Q: The target is a rhodanese-like domain-containing protein from Gammaproteobacteria.

Target sequence: MQEKTPLEIKEMMASNPILKIVDVREQWEFDKCHIANSKHIPMGKIPDSIDYFEGSSEYVIVCHHGIRSRTVALYLEQNGVNNLYNLTGGLEKWSDDVDPDMEKYR

Starting minibinder: SIYEREARRLRRLLRQNRKLYALLKENYEEYGEGDEDAREELEKLAEIIEEIKEKLEEVEAMI

Here is the predicted structure of the unmutated complex.
């Protein structure tokens, strides 16, 4: 699993057609804001969702500050999922560096 | 039986949620001090684990 900054992820989204964004925050957080086209799988549902990751895609795991998503990425790696990235600093840093119009919360 | 299949599913889910809880706890203590989102997620995972334990007891009683 690799840590990637918001600017690195933005570049990867432009150049990698098989990159998927997976948002592991709660539903109310997802409804507040999210990266466009993100797949929403709350962290507590990840153990029952391993089959989503069985494809040949690459996955960026995101949350608010990067801690929950780092945990999910480590969990998935231990379950045999490869090609995982964590968004360093989460959506808070994403709003700072990539999307200033994204609404901040908490 | 249907109950035996559900019990196996719940036991697997319990093991996996306990693993996720342990990883988050370790990660929070090492990197996440002051992150209220991570702390609240630990509480939520603990609740999920208890819910699974309760449902597993109910299902096992039907076997």
């Amino acid at each position: 699993m690799q840590e990637k900054t918001p600017l690195e992820i933005k570049e990867m989204m432009a150049s990698n057609p098989i990159l998927k964004i997976v948002d592991v925050r709660e539903q109310w957080e997802f409804d507040k804001c999210h990266i466009a086209n993100s797949k929403h799988i709350p962290m507590g549902k990840i153990p029952d969702s391993i089959d989503y990751f069985e494809g040949s895609s690459e996955y960026v795991i995101v949350c608010h500050h990067g801690i929950r998503s780092r945990t999910v990425a480590l969990y998935l790696e231990q379950n045999g999922v490869n090609n995982l990235y964590n968004l360093t600093g989460g959506l808070e840093k994403w709003s700072d560096d990539v999307d200033p119009d994204m609404e901040k919360y908490r | 039986s249907i109950y035996e299949r559900e019990a196996r599913r719940l036991r697997r889910l319990l093991r996996q949620n306990r693993k996720l809880y342990a990883l988050l706890k370790e990660n929070y203590e090492e990197y996440g001090e002051g992150d209220e989102d991570a702390r609240e997620e630990l509480e939520k995972l603990a609740e999920i684990i208890e819910e699974i334990k309760e449902k597993l007891e109910e299902v096992e009683a039907m076997i």

A: All structures and outcomes here are computed predictions about the interface, not measurements.

Q: The first step combines Y31W, G32W and K44H. The binder's Tyr31 rests against target Arg70, Gly32 grazes Ile67, and Lys44 forms a salt bridge with Glu26. What happens?

A: The design underperforms badly in silico. Trp31 keeps Arg70, Trp32 finds no steady partner, and His44 touches Glu26 without the salt bridge. Binder Leu20 and Leu24 both lose target Met43, which may be costly, but no single swap can be blamed.

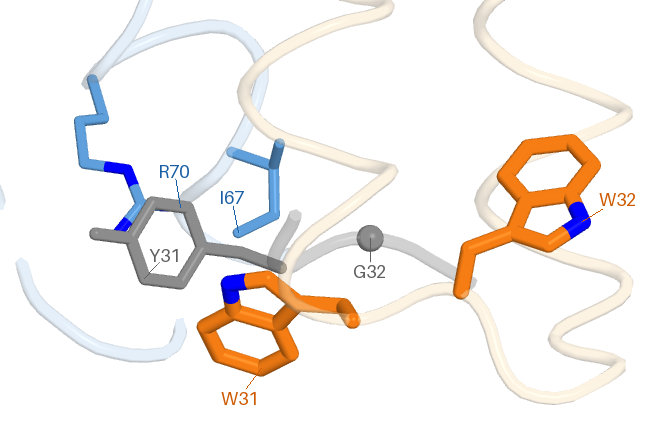
Y31W and G32W near target Ile67 and Arg70, with old side chains gray, new ones orange and target residues blue. Only one of the repeated predictions is pictured each time, with dashes for its possible hydrogen bonds; the text counts only contacts that most of the models share.

Q: What about L24W? This leucine in the binder's first helix lies against target Met43 and Thr71.

A: The predicted effect is strongly negative. Tryptophan additionally reaches target Ile67 and Arg68, but hydrogen bonds from binder Gln16 to Tyr75 and Asp37 to His64 disappear. The large ring probably disturbs the fit around it.

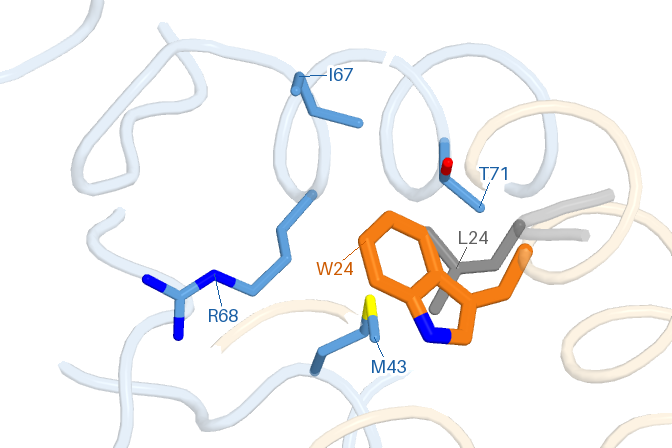
L24W among target Met43, Ile67, Arg68 and Thr71.

Q: And R15A, where the binder's arginine has no steady target contact?

A: The prediction is essentially unchanged. Alanine makes no contact either, which probably explains the tolerance, although neighbouring Gln16 loses target Tyr75.

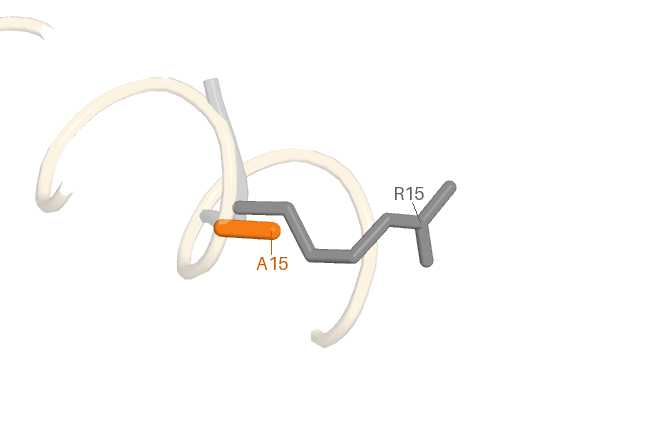
R15A, with no target residue close enough to draw.

Q: How about E41Q? Glu41, in the binder's second helix, touches target Met43 and Arg68 and sits near the like-charged Glu26.

A: It outperforms the start in silico and becomes the current lead. Gln41 keeps that packing and hydrogen-bonds to Glu26 and Arg68, while binder Leu24 gains Arg68. A neutral amide can pair with both acid and base, which may be the advantage in this setting.

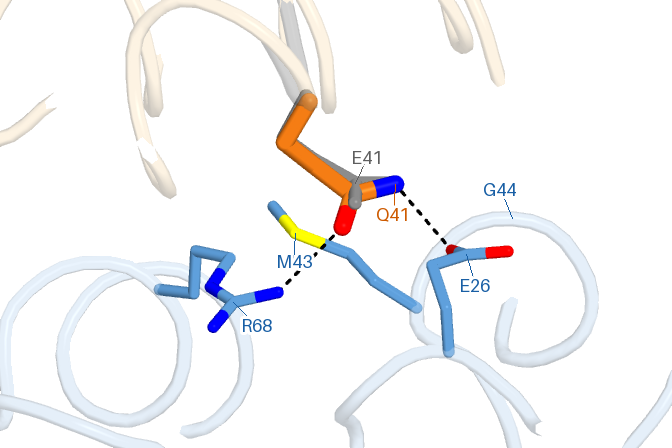
E41Q beside target Glu26, Met43, Gly44 and Arg68.

Q: In the current lead, binder Lys44 only brushes target Glu26. What does K44R do?

A: It makes no appreciable predicted difference. Arginine keeps the charge and the marginal contact, so it probably adds little. A salt bridge appears elsewhere, between binder Arg9 and target Asp48, but the swap is not kept.

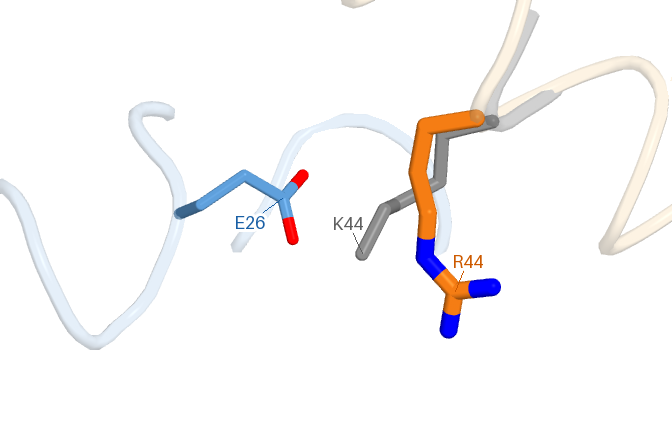
K44R near target Glu26.

Q: Next is A38W. The binder's alanine nestles against target Ile67.

A: This is predicted to destabilize the complex severely. Trp38 has no steady contact, binder Asp37 loses target His64, and Leu20 loses Met43. A spot that suits a methyl group probably cannot house an indole ring.

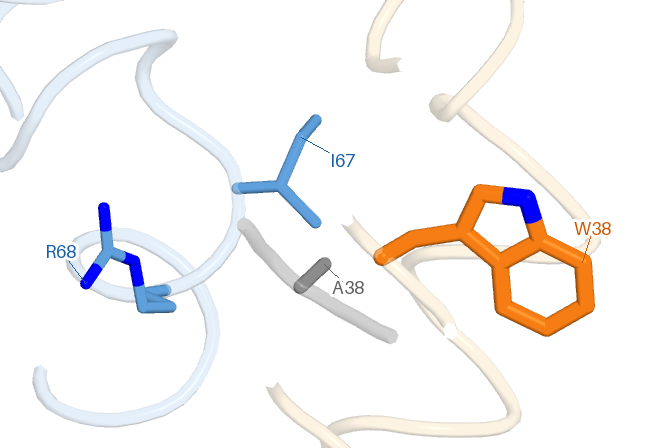
A38W beside target Ile67 and Arg68.

Q: What of R12K, L13Y and L20W together? Binder Arg12 forms a salt bridge with target Asp48, Leu13 touches that same residue, and Leu20 meets Met43, Pro47 and Tyr75.

A: The combination falls far below the current lead in silico. Trp20 adds target Ile46, Thr71 and Val72, but Lys12 and Tyr13 lose their hold, as does binder Gln16 on Tyr75. The tryptophan may wedge this end of the helix away, though its role is not isolated.

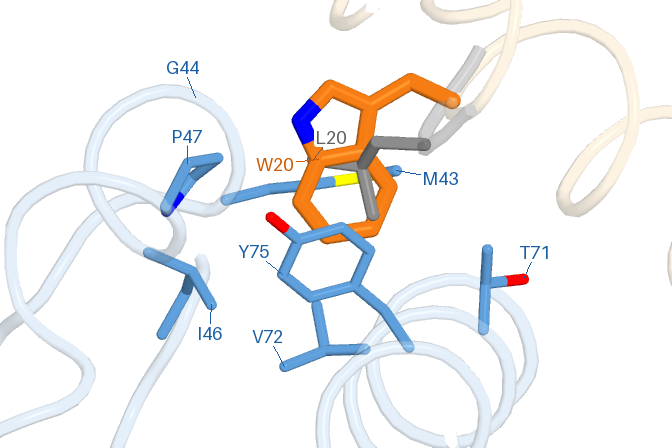
L20W among target Met43, Gly44, Ile46, Pro47, Thr71, Val72 and Tyr75.

Q: How does L24W fare now that Gln41 is present and binder Leu24 touches target Met43, Arg68 and Thr71?

A: It again underperforms in silico. The ring adds target Ile67, while binder Asp37 once more loses its hydrogen bond to His64. That repeated loss suggests extra bulk here unsettles the second helix.

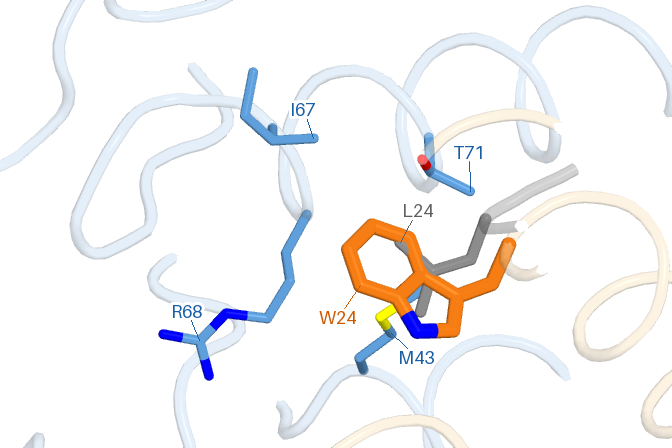
L24W in the Gln41 design, with target Met43, Ile67, Arg68 and Thr71.

Q: And G32Y, at the binder's loop glycine that skims target Ile67?

A: The predicted effect is negative. Tyrosine settles against Ile67, but binder Ala38 loses that residue and Tyr31 loses target Arg70. The ring seems to displace existing packing, and the loop may also need glycine's flexibility.

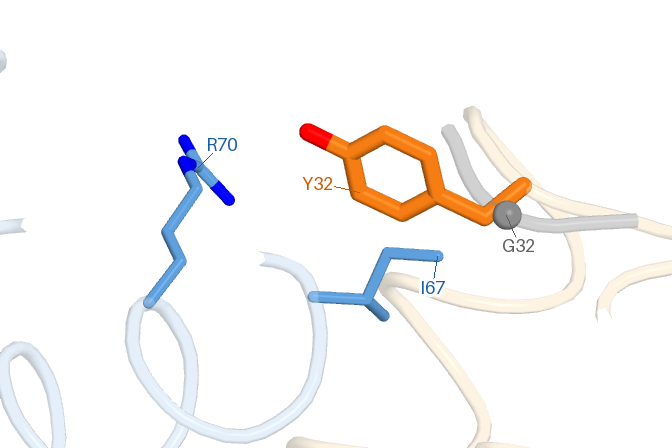
G32Y near target Ile67 and Arg70.

Q: This step joins K19I, N27Q and K44R. Binder Lys19 leans on target Tyr75, Asn27 hydrogen-bonds to Arg70 and Thr71, and Lys44 hardly reaches Glu26.

A: Together they are predicted to stabilize the complex, and all are carried into the current lead. Ile19 stays on Tyr75, Gln27 lies against Arg70, Thr71 and Leu74, and Arg44 remains marginal. Binder Arg9 gains its bridge to Asp48. Since K44R alone changed little, isoleucine's nonpolar surface or glutamine's longer reach may matter, but their effects cannot be separated.

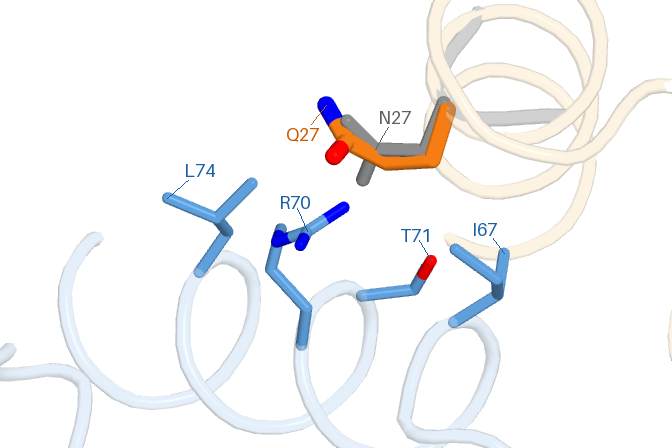
N27Q beside target Ile67, Arg70, Thr71 and Leu74.

Q: What does R18Q do, given that binder Arg18 has no lasting target contact?

A: The predicted effect is neutral. Glutamine also stays clear of the target. The bridge from binder Arg9 to target Asp48 drops out, suggesting it is dispensable.

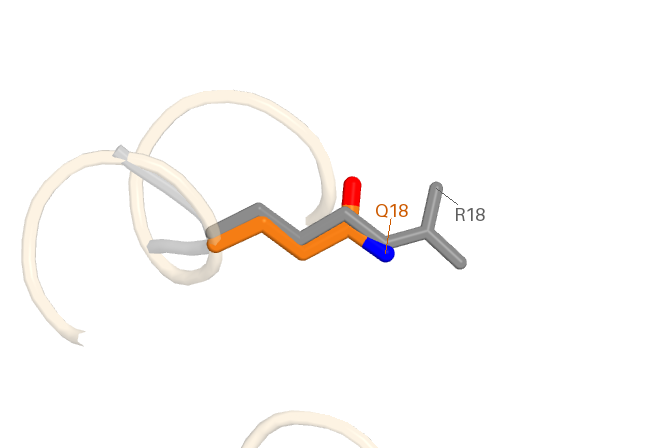
R18Q, with no target residue within drawing range.

Q: And E54Q? This binder glutamate also lacks a steady partner on the target.

A: It ties with the current lead in silico. Gln54 makes no contact either, so the charge here probably matters little to the interface.

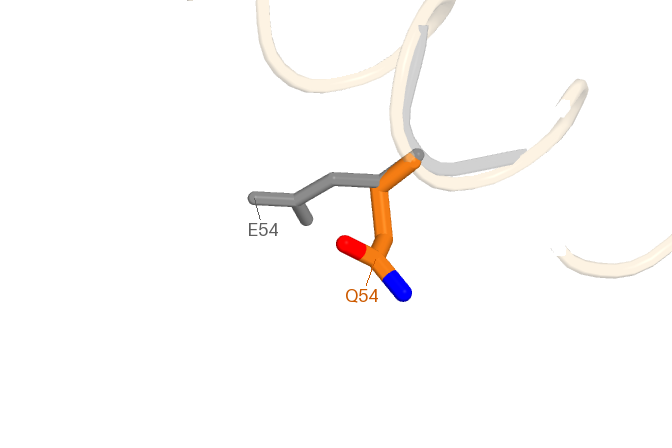
E54Q, with no target residue near enough to show.

Q: Binder Asn17 lightly touches target Gly44 and Pro47. What comes of N17T?

A: The design outperforms the current lead in silico and replaces it. Threonine only grazes Pro47 and nothing new forms, so the contacts do not explain the gain.

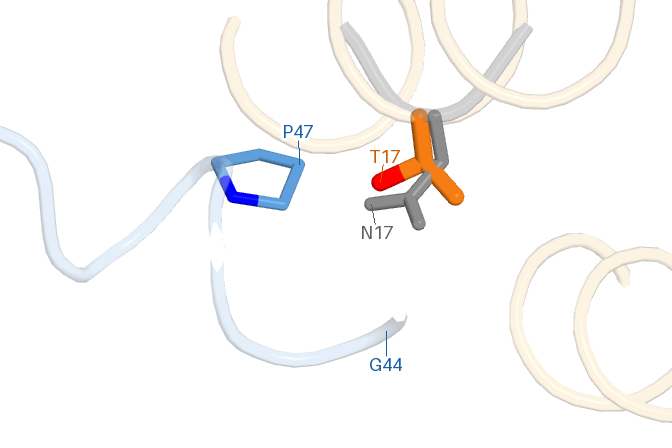
N17T near target Gly44 and Pro47.

Q: What about Q41F? The binder's glutamine hydrogen-bonds to target Glu26 and Arg68 and touches Met43.

A: A large destabilization is predicted. Phenylalanine contacts the same residues but cannot make those hydrogen bonds. A bulky nonpolar ring probably sits poorly between charged side chains.

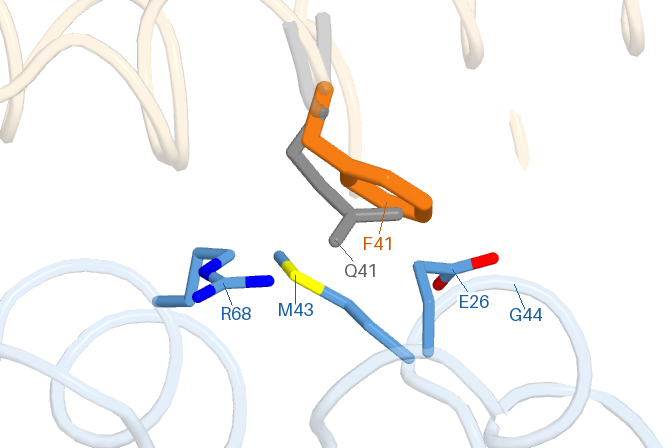
Q41F among target Glu26, Met43, Gly44 and Arg68.

Q: And Q41E, which puts glutamate back in place of that hydrogen-bonding glutamine?

A: It comes out about level in silico, and Gln41 stays. Glu41 again sits near target Glu26, but forms a salt bridge with Arg68, while binder Arg44 now bridges to Glu26. These pairings may offset the repulsion, so glutamine's earlier advantage seems to depend on its surroundings.

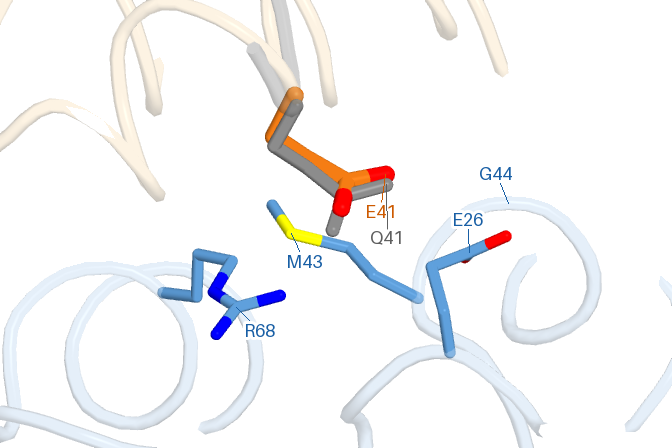
Q41E beside target Glu26, Met43, Gly44 and Arg68.

Q: Consider L24R, Q27M and D35W. Binder Leu24 contacts target Met43, Arg68 and Thr71. Gln27 hydrogen-bonds to Arg70 and touches Thr71 and Leu74, while loop residue Asp35 brushes His65 and Ile67.

A: The predicted effect is heavily negative, and the binder adopts a different pose. Arg24 touches Met43 and forms a salt bridge with target Glu26, Met27 moves to Arg68, and Trp35 has no steady partner. A charge in leucine's packed site could drive the shift, though any of the swaps may contribute.

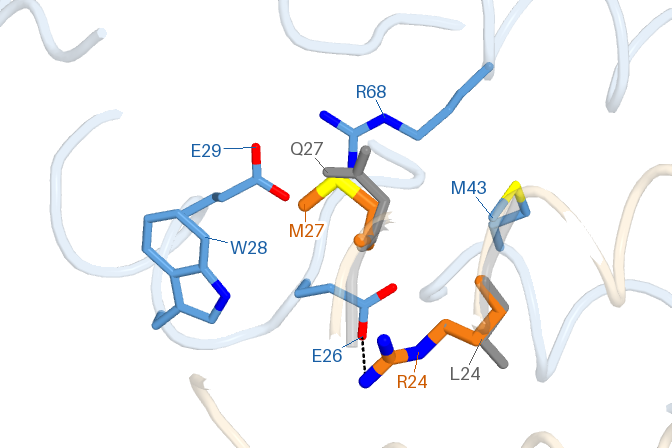
Q27M and L24R in superimposed binders, with target Glu26, Trp28, Glu29, Met43 and Arg68.

Q: Binder Glu40 forms a salt bridge with target Arg106. How does E40D do?

A: Predicted stability holds steady. The shorter aspartate keeps the bridge, so charge probably counts more than length here. The current lead retains Glu40.

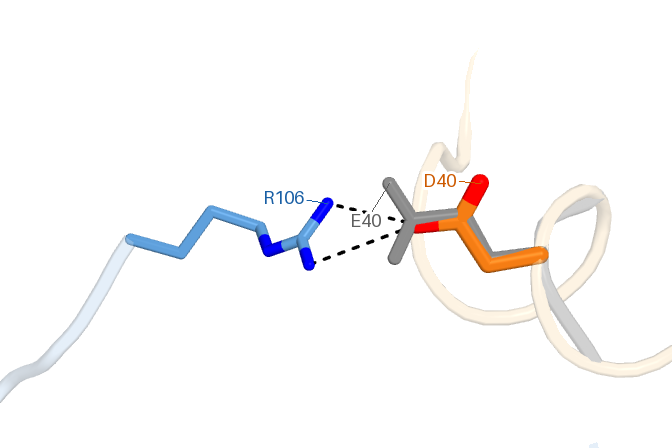
E40D beside target Arg106.

Q: What about R9S, L23I and L45A? Binder Arg9 bridges to target Asp48, Leu23 rests on Tyr75, and Leu45 just reaches Met43 and Gly44.

A: The variant underperforms drastically in silico. It cannot be placed reliably on the target, so its contacts are unknown. Branched isoleucine may fit the helix less well, and alanine may weaken the binder's core, but these are guesses about swaps made together.

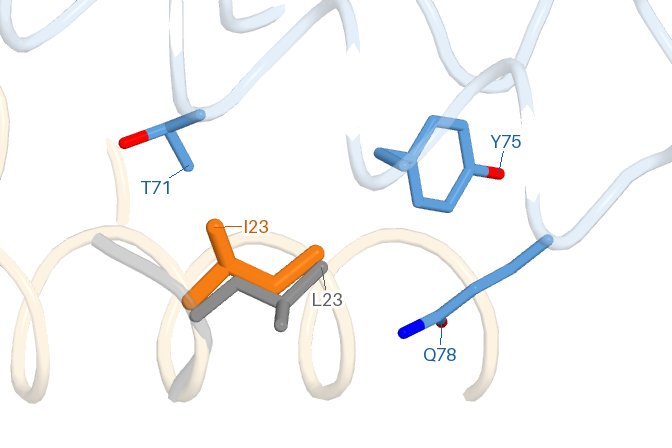
L23I laid onto the earlier design's pose, with target Thr71, Tyr75 and Gln78.

Q: Which design is best overall?

A: The one carrying N17T, K19I, N27Q, E41Q and K44R. It far outperforms the start in silico, with a confidently predicted interface.

Final minibinder: SIYEREARRLRRLLRQTRILYALLKEQYEEYGEGDEDAREQLERLAEIIEEIKEKLEEVEAMI

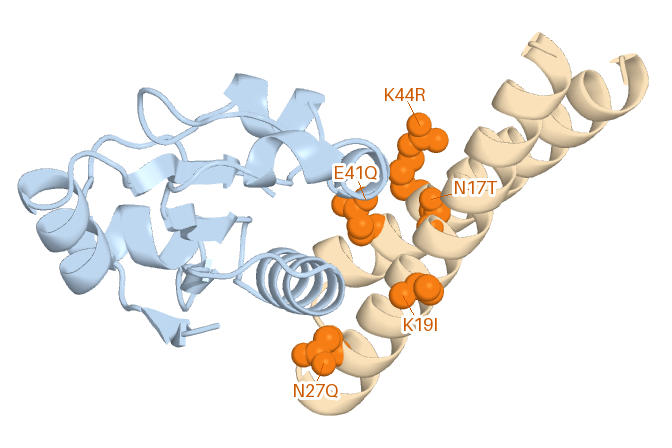
The final complex, with the target pale blue, the binder pale orange and side chains that differ from the start as orange spheres.

Q: What does this target want from a binder?

A: The predictions favor medium-sized nonpolar side chains along the first helix. Binder Leu20 and Leu24 cover the target patch formed by Met43, Pro47, Thr71 and Tyr75, while Ile19 and Leu23 lie against Tyr75. Around them, binder Gln16 hydrogen-bonds to Tyr75, Gln27 reaches Arg70, Thr71 and Leu74, and Tyr31 rests on Arg70. Threonine is preferred to asparagine at binder position 17, for unclear reasons.

On the second helix, they favor polar partners. Binder Glu36, Asp37 and an acid at position 40 pair with target Arg106, and Asp37 also engages His64, His65 and Arg68. Position 41 suits glutamine between target Glu26 and Arg68, with glutamate comparable in the later design. Binder positions 15, 18 and 54 tolerate the swaps tried.

The main thing to avoid is aromatic bulk at binder positions 24, 32, 38 and 41, and possibly at 20. Such rings can touch more of the target while the predicted complex gets worse.